Nanobody design against Imm1 from Variovorax

A tryptophan on a β-strand, lying among other aromatic and aliphatic side chains, marks the site on the Variovorax immunity protein Imm1 that this nanobody (VHH) is modelled to bind. Every structure and binding outcome here comes from computation rather than experiment.

Target sequence: MIDVTLNGELRAVASPQALRTALARFDADLPHYELWLCVPDGPSLCMLRSGPDAWLMHLRHPGDPGFTSEGDTARDGVAHYTLSNGQVDEYPLAWCIGLPRCHDAVVHFFASAGGRFDGVAWRES

Starting nanobody: QVQLVESGGGSVQAGGSLRLSCAASGSISSIKSMAWFRQAPGKGREGVAVISPNTVYADAVKGRFTISQDNAKNTLYLQMNSLKPEDTAMYYCAATLYRVILDGGLKEDRYDYWGQGTQVTVSS

Folding the sequences together gives this model.
């Protein structure tokens, strides 16, 4: 079973379709969020969102240096993200991809039990 | 309620190796991230290596230090190779109940639980 946590709170998700519906509600209801999908002792995916800006980090296993999404490399600057513990971090706008693309990757990860979505350009960390 | 106890510090000549250990006890199933920090005399405490669920290293130690974890024994390790005099510091184990993200895990304010430290001294 894949653990889904939104801002540190565990969420019950029964299917890929339920997940896609939940993502639409998260985006509508919240100005920002930190979403984790974790296969126990396996891969993990983080979606970090601030308003219209969101990016992804995929880990193949615990301890992996990981992969981050690569968006529009011409975008300068950063966005500010509020994390589950309330602290704020900055990450490059160049990593951000559109929200529908983030949703596709999140749903793919859930449906494939940890697969990295090929529709995202990934950069090794 | 998490308790952390470091061990394995000591004195070694430049170029040498040491392996630090951090034994975690208490409510350890709640830990999401662990890290090593260090503090040289007269300096601030700086992040060295993080495991959560990704691994991050400070630039100064990349390629020389390796963080690892033995889940069966709930022990965090730091293998320190090719030691330099500038690695001399008190080394601290830290833990938090939150996942940390990338270089954010090198920030000391992300960690709720701290050990008392173990001294590493590297002589030229």
């Amino acid at each position: 079973m894949i653990d889904v946590t939104l801002n540190g709170e565990l969420r019950a998700v029964a299917s890929p379709q339920a997940l896609r519906t939940a993502l639409a509600r998260f985006d509508a209801d919240l100005p920002h969020y930190e979403l984790w999908l974790c296969v126990p002792d396996g891969p993990s995916l983080c979606m970090l969102r601030s308003g219209p800006d969101a990016w992804l980090m995929h880990l193949r296993h615990p301890g992996d240096p990981g992969f981050t999404s690569e968006g529009d490399t011409a975008r300068d600057g950063v966005a500010h993200y509020t994390l589950s513990n309330g602290q704020v971090d900055e990450y490059p706008l160049a990593w951000c991809i559109g929200l529908p693309r983030c949703h596709d990757a999140v749903v793919h990860f859930f449906a494939s039990a940890g697969g990295r979505f090929d529709g995202v350009a990934w950069r090794e960390s | 309620q998490v308790q952390l106890v470091e061990s394995g510090g000591g004195s070694v000549q430049a170029g040498g190796s040491l392996r630090l250990s951090c034994a975690a006890s208490g409510s350890i199933s709640s830990i999401k991230s662990m890290a090593w920090f260090r503090q040289a005399p007269g300096k601030g405490r700086e992040g060295v290596a993080v495991i959560s669920p990704n691994t991050v290293y400070a630039d100064a130690v990349k390629g020389r230090f390796t963080i690892s974890q033995d889940n069966a024994k709930n022990t965090l390790y730091l293998q320190m190779n090719s030691l330099k005099p500038e690695d001399t510091a008190m080394y601290y184990c830290a833990a938090t109940l939150y996942r940390v993200i990338l270089d954010g895990g090198l920030k000391e304010d992300r960690y709720d639980y701290w050990g008392q430290g173990t001294q590493v001294t590297v002589s030229s």

Residues are numbered sequentially along each chain, without an antibody numbering scheme. That tryptophan is the target's Trp36. At the start, the binder's CDR2 lies against it and against the loop containing Gly63. CDR3 covers the hydrophobic patch around the target's Trp55 and Tyr91 and extends to the polar residues Gln87 and Asp89. Each design mutates the best design so far.

Design 1. On the matter of L102S and R110F, both in CDR3, predicted binding suffers greatly. The binder's Leu102 rests on the target's Trp55, Met57, Tyr91 and Trp95, while Arg110 hydrogen-bonds to Gln87 and forms a salt bridge with Asp89. Serine offers little hydrophobic surface and phenylalanine has no charge, so either could be responsible. No reliable pose emerges.

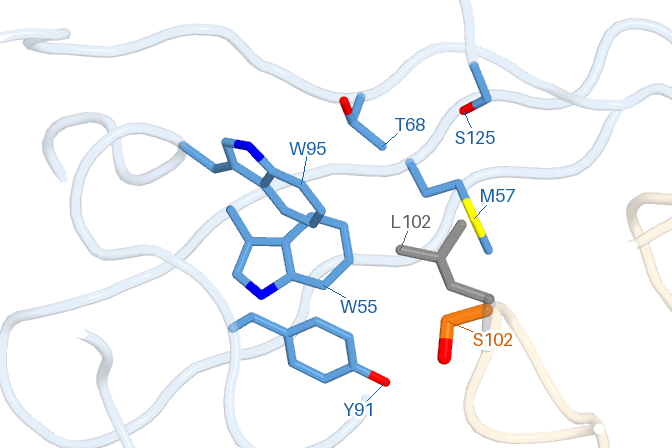
L102S laid onto the earlier pose near the target's Trp55, Met57, Tyr91 and Trp95, with the old side chain gray, the new one orange and target residues blue. These views use one predicted model apiece and draw its polar contacts as dashes; only those that persist from model to model count as bonds in the text.

Design 2. Given P53V in CDR2, the model expects weaker binding. The binder's Pro53 contacts the target's Trp36 and Leu59 and makes a backbone hydrogen bond with Gly63. Valine is also hydrophobic, yet the variant cannot be placed with confidence, suggesting that proline's ring helps shape the loop.

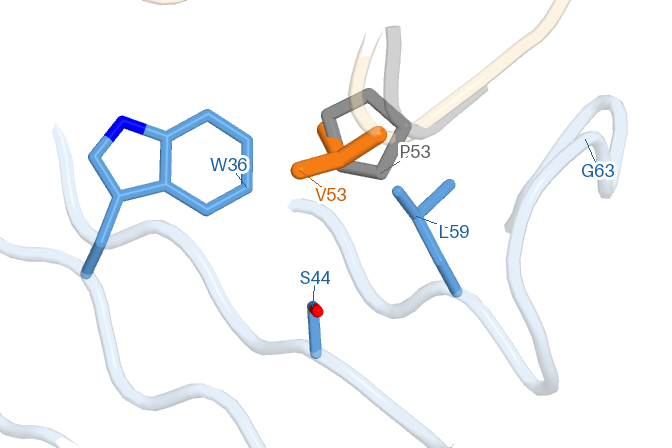
P53V beside the target's Trp36, Leu59 and Gly63.

Design 3. Predicted binding after Y98M in CDR3 is far worse than that of the best design so far. The binder's Tyr98 lies against the target's loop residues Ser84 and Asn85. With methionine there is no dependable pose, perhaps because a flexible chain cannot replace a broad, rigid ring.

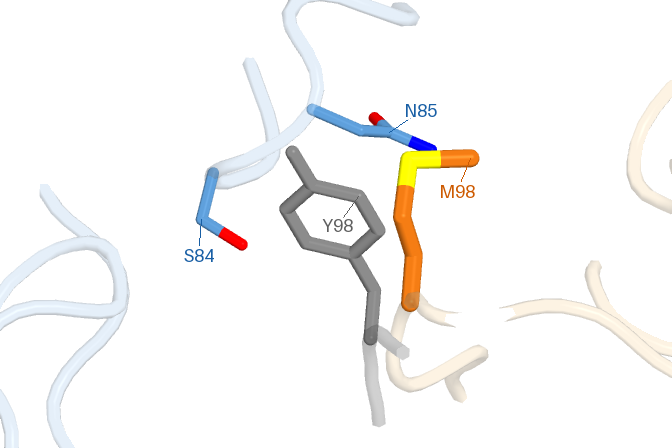
Y98M beside the target's Ser84 and Asn85.

Design 4. With V100L, I101Q and L102I installed in CDR3, the nanobody is predicted to be a much poorer binder. Its Val100 has no consistent target contact, but Ile101 touches the target's Glu34, Trp36, Leu48, Trp55 and Tyr91. Glutamine brings a polar amide to this mostly hydrophobic patch, and isoleucine reshapes the neighboring contact. Either may hurt, and the model settles on no pose.

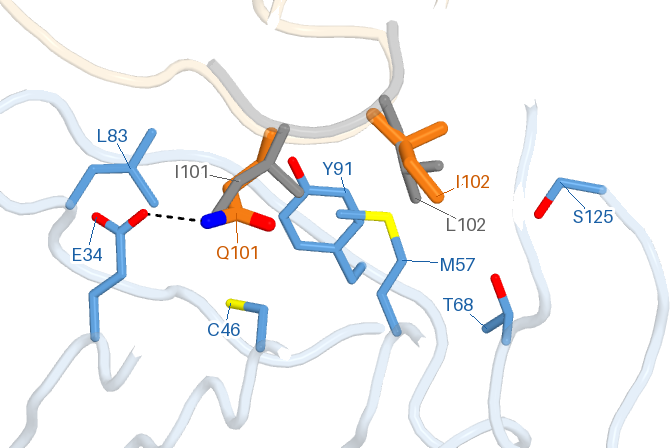
I101Q and L102I near the target's Glu34, Met57 and Tyr91.

Design 5. Judged against the best design so far, N54W, T55M and L102T confer greatly diminished predicted binding. In CDR2, Asn54 contacts the target's Met57 and Leu59, and the Thr55 hydroxyl bonds to the Gly63 backbone. The mutations add bulk, remove that hydroxyl and shorten Leu102. With no trustworthy pose, their effects cannot be separated.

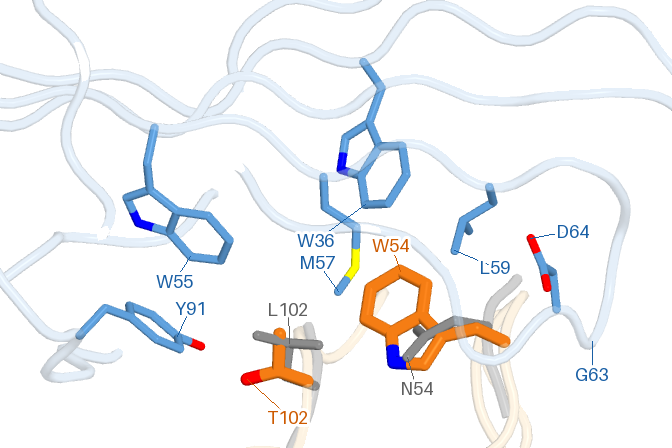
N54W and L102T near the target's Trp55, Met57, Leu59 and Tyr91.

Design 6. The predicted outcome of P53I, I101V and G104N is a large loss of binding. The binder gives up the proline next to the target's Trp36, trims Ile101, and gains a side chain at CDR3's Gly104, which only grazes Asp89. The pose is again uncertain. Design 2 makes the proline a suspect, though the others may contribute.

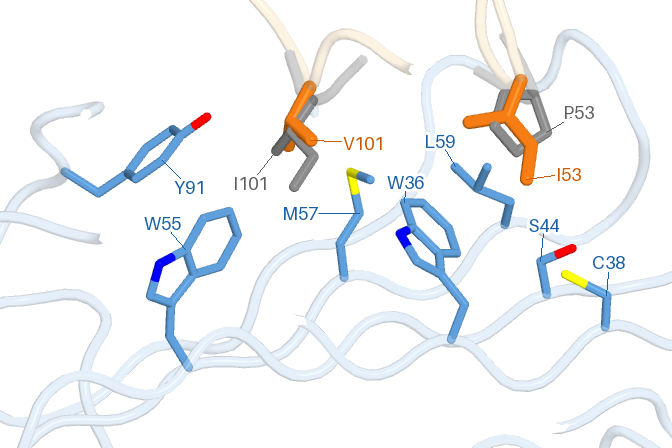
I101V and P53I near the target's Trp36, Met57, Leu59 and Tyr91.

Design 7. As for I51A and T55D in CDR2 with R99N in CDR3, predicted binding improves. The binder's Ala51 brushes the target's Gly63, where Ile51 had no stable contact. Asp55 lacks threonine's side-chain bond to Gly63, and its backbone pairs with Gly63 instead of Asp64. Asn99 touches Trp36 as arginine did, while Ile101 loses that contact. These shifts do not readily explain the gain. All three mutations are carried forward.

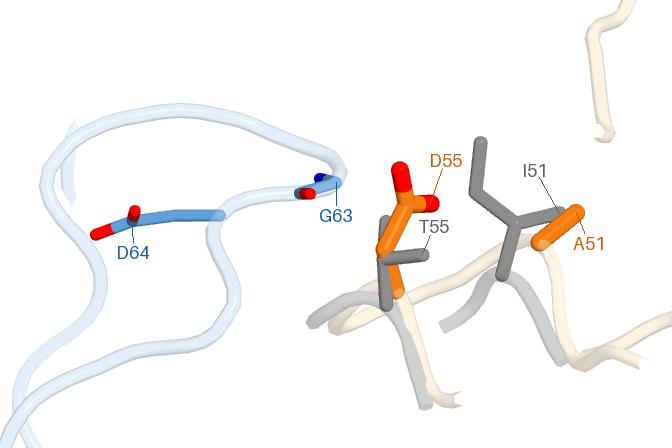
T55D and I51A beside the target's Gly63 and Asp64.

Design 8. Given G104Y, the model expects much stronger binding. Where glycine hardly reached the target, the binder's Tyr104 lies against Asp89 and Tyr91 and hydrogen-bonds to the Glu90 backbone, probably covering strand surface that was left bare. Ile101 regains the target's Trp36 but leaves Glu34, Asn54 contacts Met57, and Arg110 bonds to the Val88 backbone. The gain comes despite the loss of a salt bridge from the binder's Lys107 to Asp89. Tyr104 is kept.

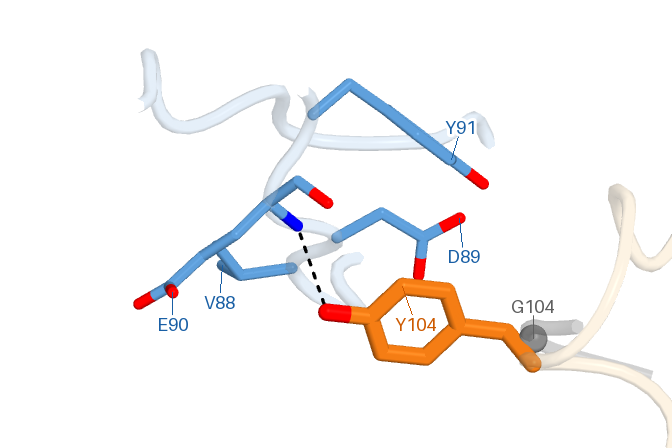
G104Y beside the target's Asp89, Glu90 and Tyr91.

Design 9. Binding after I101Q, L102Y and D109E in CDR3 is computed to be far below that of the best design so far. The binder adopts a different pose. Gln101 trades the target's Trp36, Leu48 and Met57 for Trp55 and Trp95, and Tyr102 leaves Trp55 and Met57 while picking up Pro92. Glu109 loses the backbone bond that Asp109 made to Gln87. The original aliphatic pair seems to fit the patch better, although no single mutation is isolated.

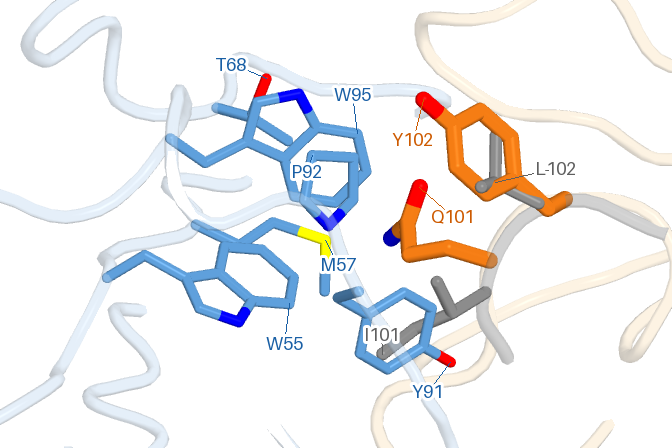
I101Q and L102Y near the target's Trp55, Tyr91, Pro92 and Trp95, with the old binder laid onto the new pose.

Design 10. With S52L in CDR2 and N99Y in CDR3, the nanobody is expected to be a better binder. Its Leu52 reaches the target's Pro62, which serine did not engage, and Tyr99 takes over the contact with Trp36. Both plausibly bury more nonpolar surface, although Asn54 slips off Met57 and Asp55 no longer presses against Gly63. The pair is carried forward.

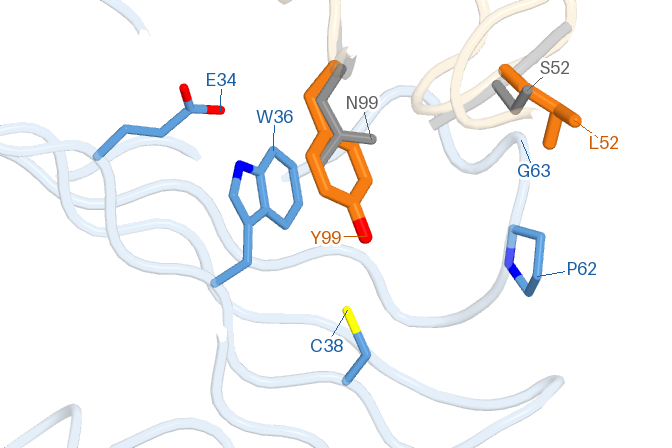
N99Y and S52L near the target's Trp36, Pro62 and Gly63.

Design 11. Against the best design so far, P53L and Y104S sharply reduce predicted binding. The binder's Leu53 keeps proline's contacts with the target's Trp36 and Gly63, but Leu52 loses Pro62 and Asp55 loses Asp64 and Pro65. Ser104 only skims Asp89 and Tyr91 and makes no bond to Glu90. The Lys107 salt bridge returns, apparently without compensating.

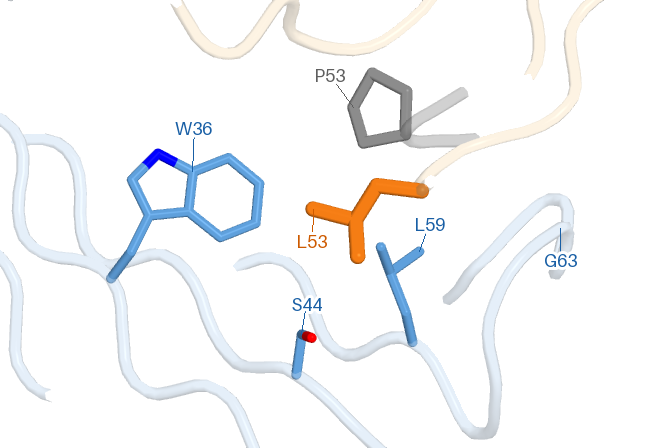
P53L beside the target's Trp36, Leu59 and Gly63.

Design 12. The outcome of A51F and P53L is a predicted loss of binding. The binder's Phe51 gives up alanine's light touch on the target's Gly63. Leu53 again keeps its own contacts while its neighbors let go of Pro62, Asp64 and Pro65, although they gain contacts with Gly63. The repeated pattern suggests that proline positions the surrounding loop.

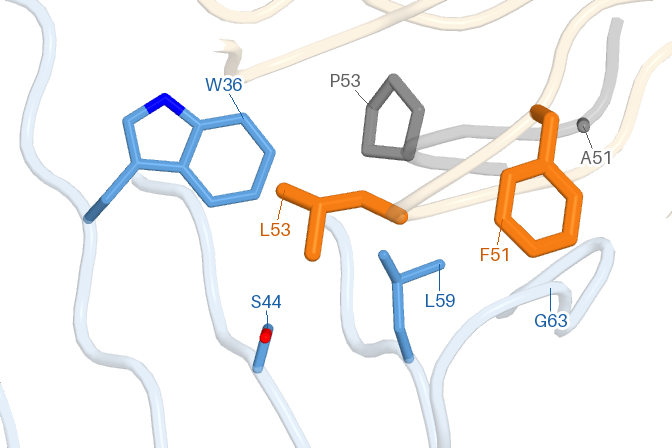
P53L and A51F near the target's Trp36, Leu59 and Gly63.

Design 13. In the case of D55S, I101V and Y104W, predicted binding is about the same. The binder's Ser55 keeps the backbone bonds to the target's Gly63 and Asp64, and adds a side-chain bond to Gly63 while losing Pro65. Val101 loses Leu48 and the backbone bond to Tyr91. Trp104 preserves tyrosine's contacts and also leans on Glu90. Gains and losses may cancel, and the mutations are not adopted.

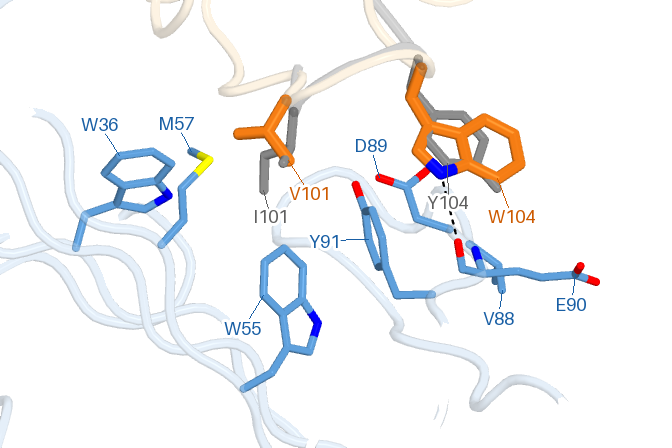
I101V and Y104W near the target's Trp36, Met57, Glu90 and Tyr91.

Design 14. Given A51Q, D55Y and I101V, the model expects much weaker binding. The binder's Gln51 still just reaches the target's Gly63, and Tyr55 keeps its backbone bonds while touching Gly63 and Pro65. Val101 sheds the same contacts as in design 13, and Arg110 loses its bond to Val88. Since valine was tolerated in that combination, the larger CDR2 residues are suspects, though the contacts do not show why.

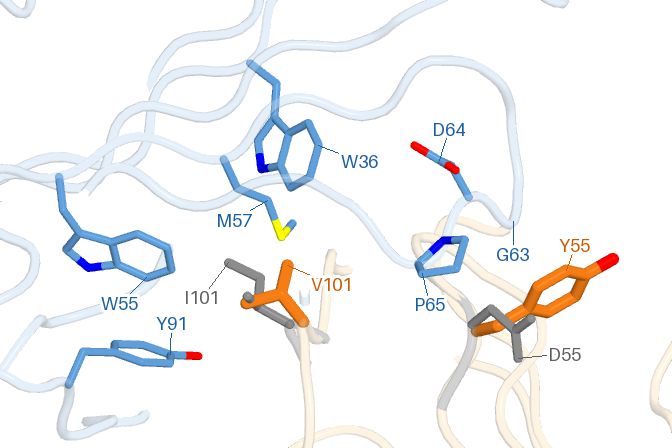
I101V and D55Y near the target's Trp36, Gly63, Pro65 and Tyr91.

Design 15. Predicted binding after Y104K is on par with that of the best design so far. The binder's Lys104 contacts the target's Asp89 and Tyr91 and bonds to the Glu90 backbone, as tyrosine does, so reach appears to matter more than aromaticity. Ile101 swaps Leu48 for Trp55 and loses its backbone bond to Tyr91, and Arg110 loses its bond to Val88. Tyr104 stays.

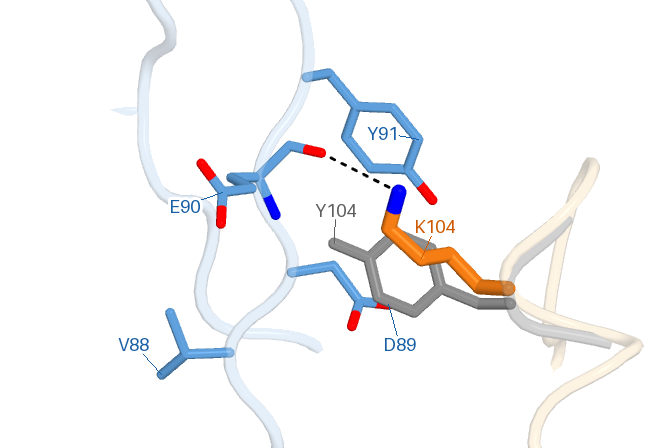
Y104K beside the target's Asp89, Glu90 and Tyr91.

Design 16. With Y98R and Y104W installed, the nanobody is predicted to be a far inferior binder. Both tyrosines are replaced, one at the target's Ser84 and Asn85 and one at Asp89 and Tyr91, and no convincing pose remains. Trp104 was tolerated in design 13, whereas replacing Tyr98 alone was very costly in design 3, so Arg98 is the likelier cause.

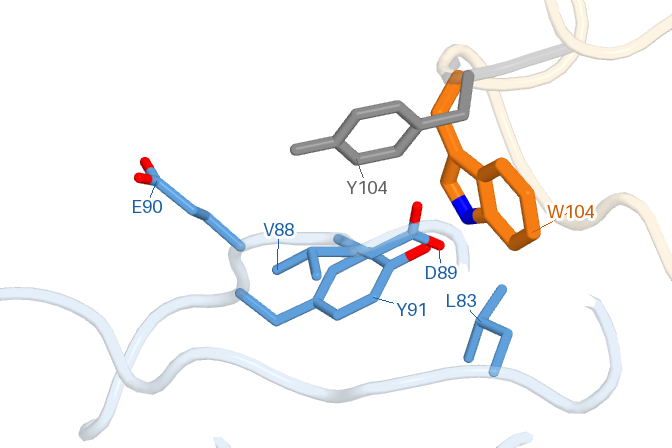
Y104W laid onto the earlier pose beside the target's Asp89, Glu90 and Tyr91.

The best design overall is design 10, which carries I51A, S52L, T55D, R99Y and G104Y relative to the start. Its interface is modelled with confidence, and its predicted binding is far better than the starting nanobody's.

Final nanobody: QVQLVESGGGSVQAGGSLRLSCAASGSISSIKSMAWFRQAPGKGREGVAVALPNDVYADAVKGRFTISQDNAKNTLYLQMNSLKPEDTAMYYCAATLYYVILDYGLKEDRYDYWGQGTQVTVSS

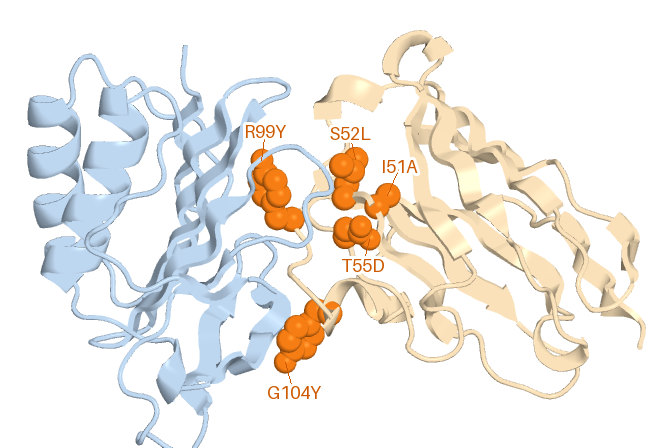
The final complex, with the target pale blue, the binder pale orange and side chains that differ from the start as orange spheres.

The predictions favor a binder that covers Imm1's hydrophobic patch and hydrogen-bonds to the backbone on either side. In CDR3, they favor aliphatic Ile101 and Leu102 against the target's Trp36, Leu48, Trp55, Met57, Tyr91 and Trp95, with the Tyr98 ring on Ser84 and Asn85. The clearest gain comes from a long side chain at binder position 104 that lies along Asp89 and Tyr91 and bonds to the Glu90 backbone. Tyrosine does this, and lysine and tryptophan appear to serve too. The binder's Asp109 and Arg110 supply polar contacts to the target's Gln87, Val88 and Asp89, though neither is tested alone.

In CDR2, the predictions favor Pro53 beside the target's Trp36, with small residues at binder positions 51 and 55 next to the Gly63 loop. Leu52 on the target's Pro62 and CDR3's Tyr99 on Trp36 help as a pair. The changes to avoid are replacing Pro53 or Tyr98 and, on evidence from combined mutations only, putting polar residues at 101 or 102, bulk at 51 or 55, or a short side chain at 104.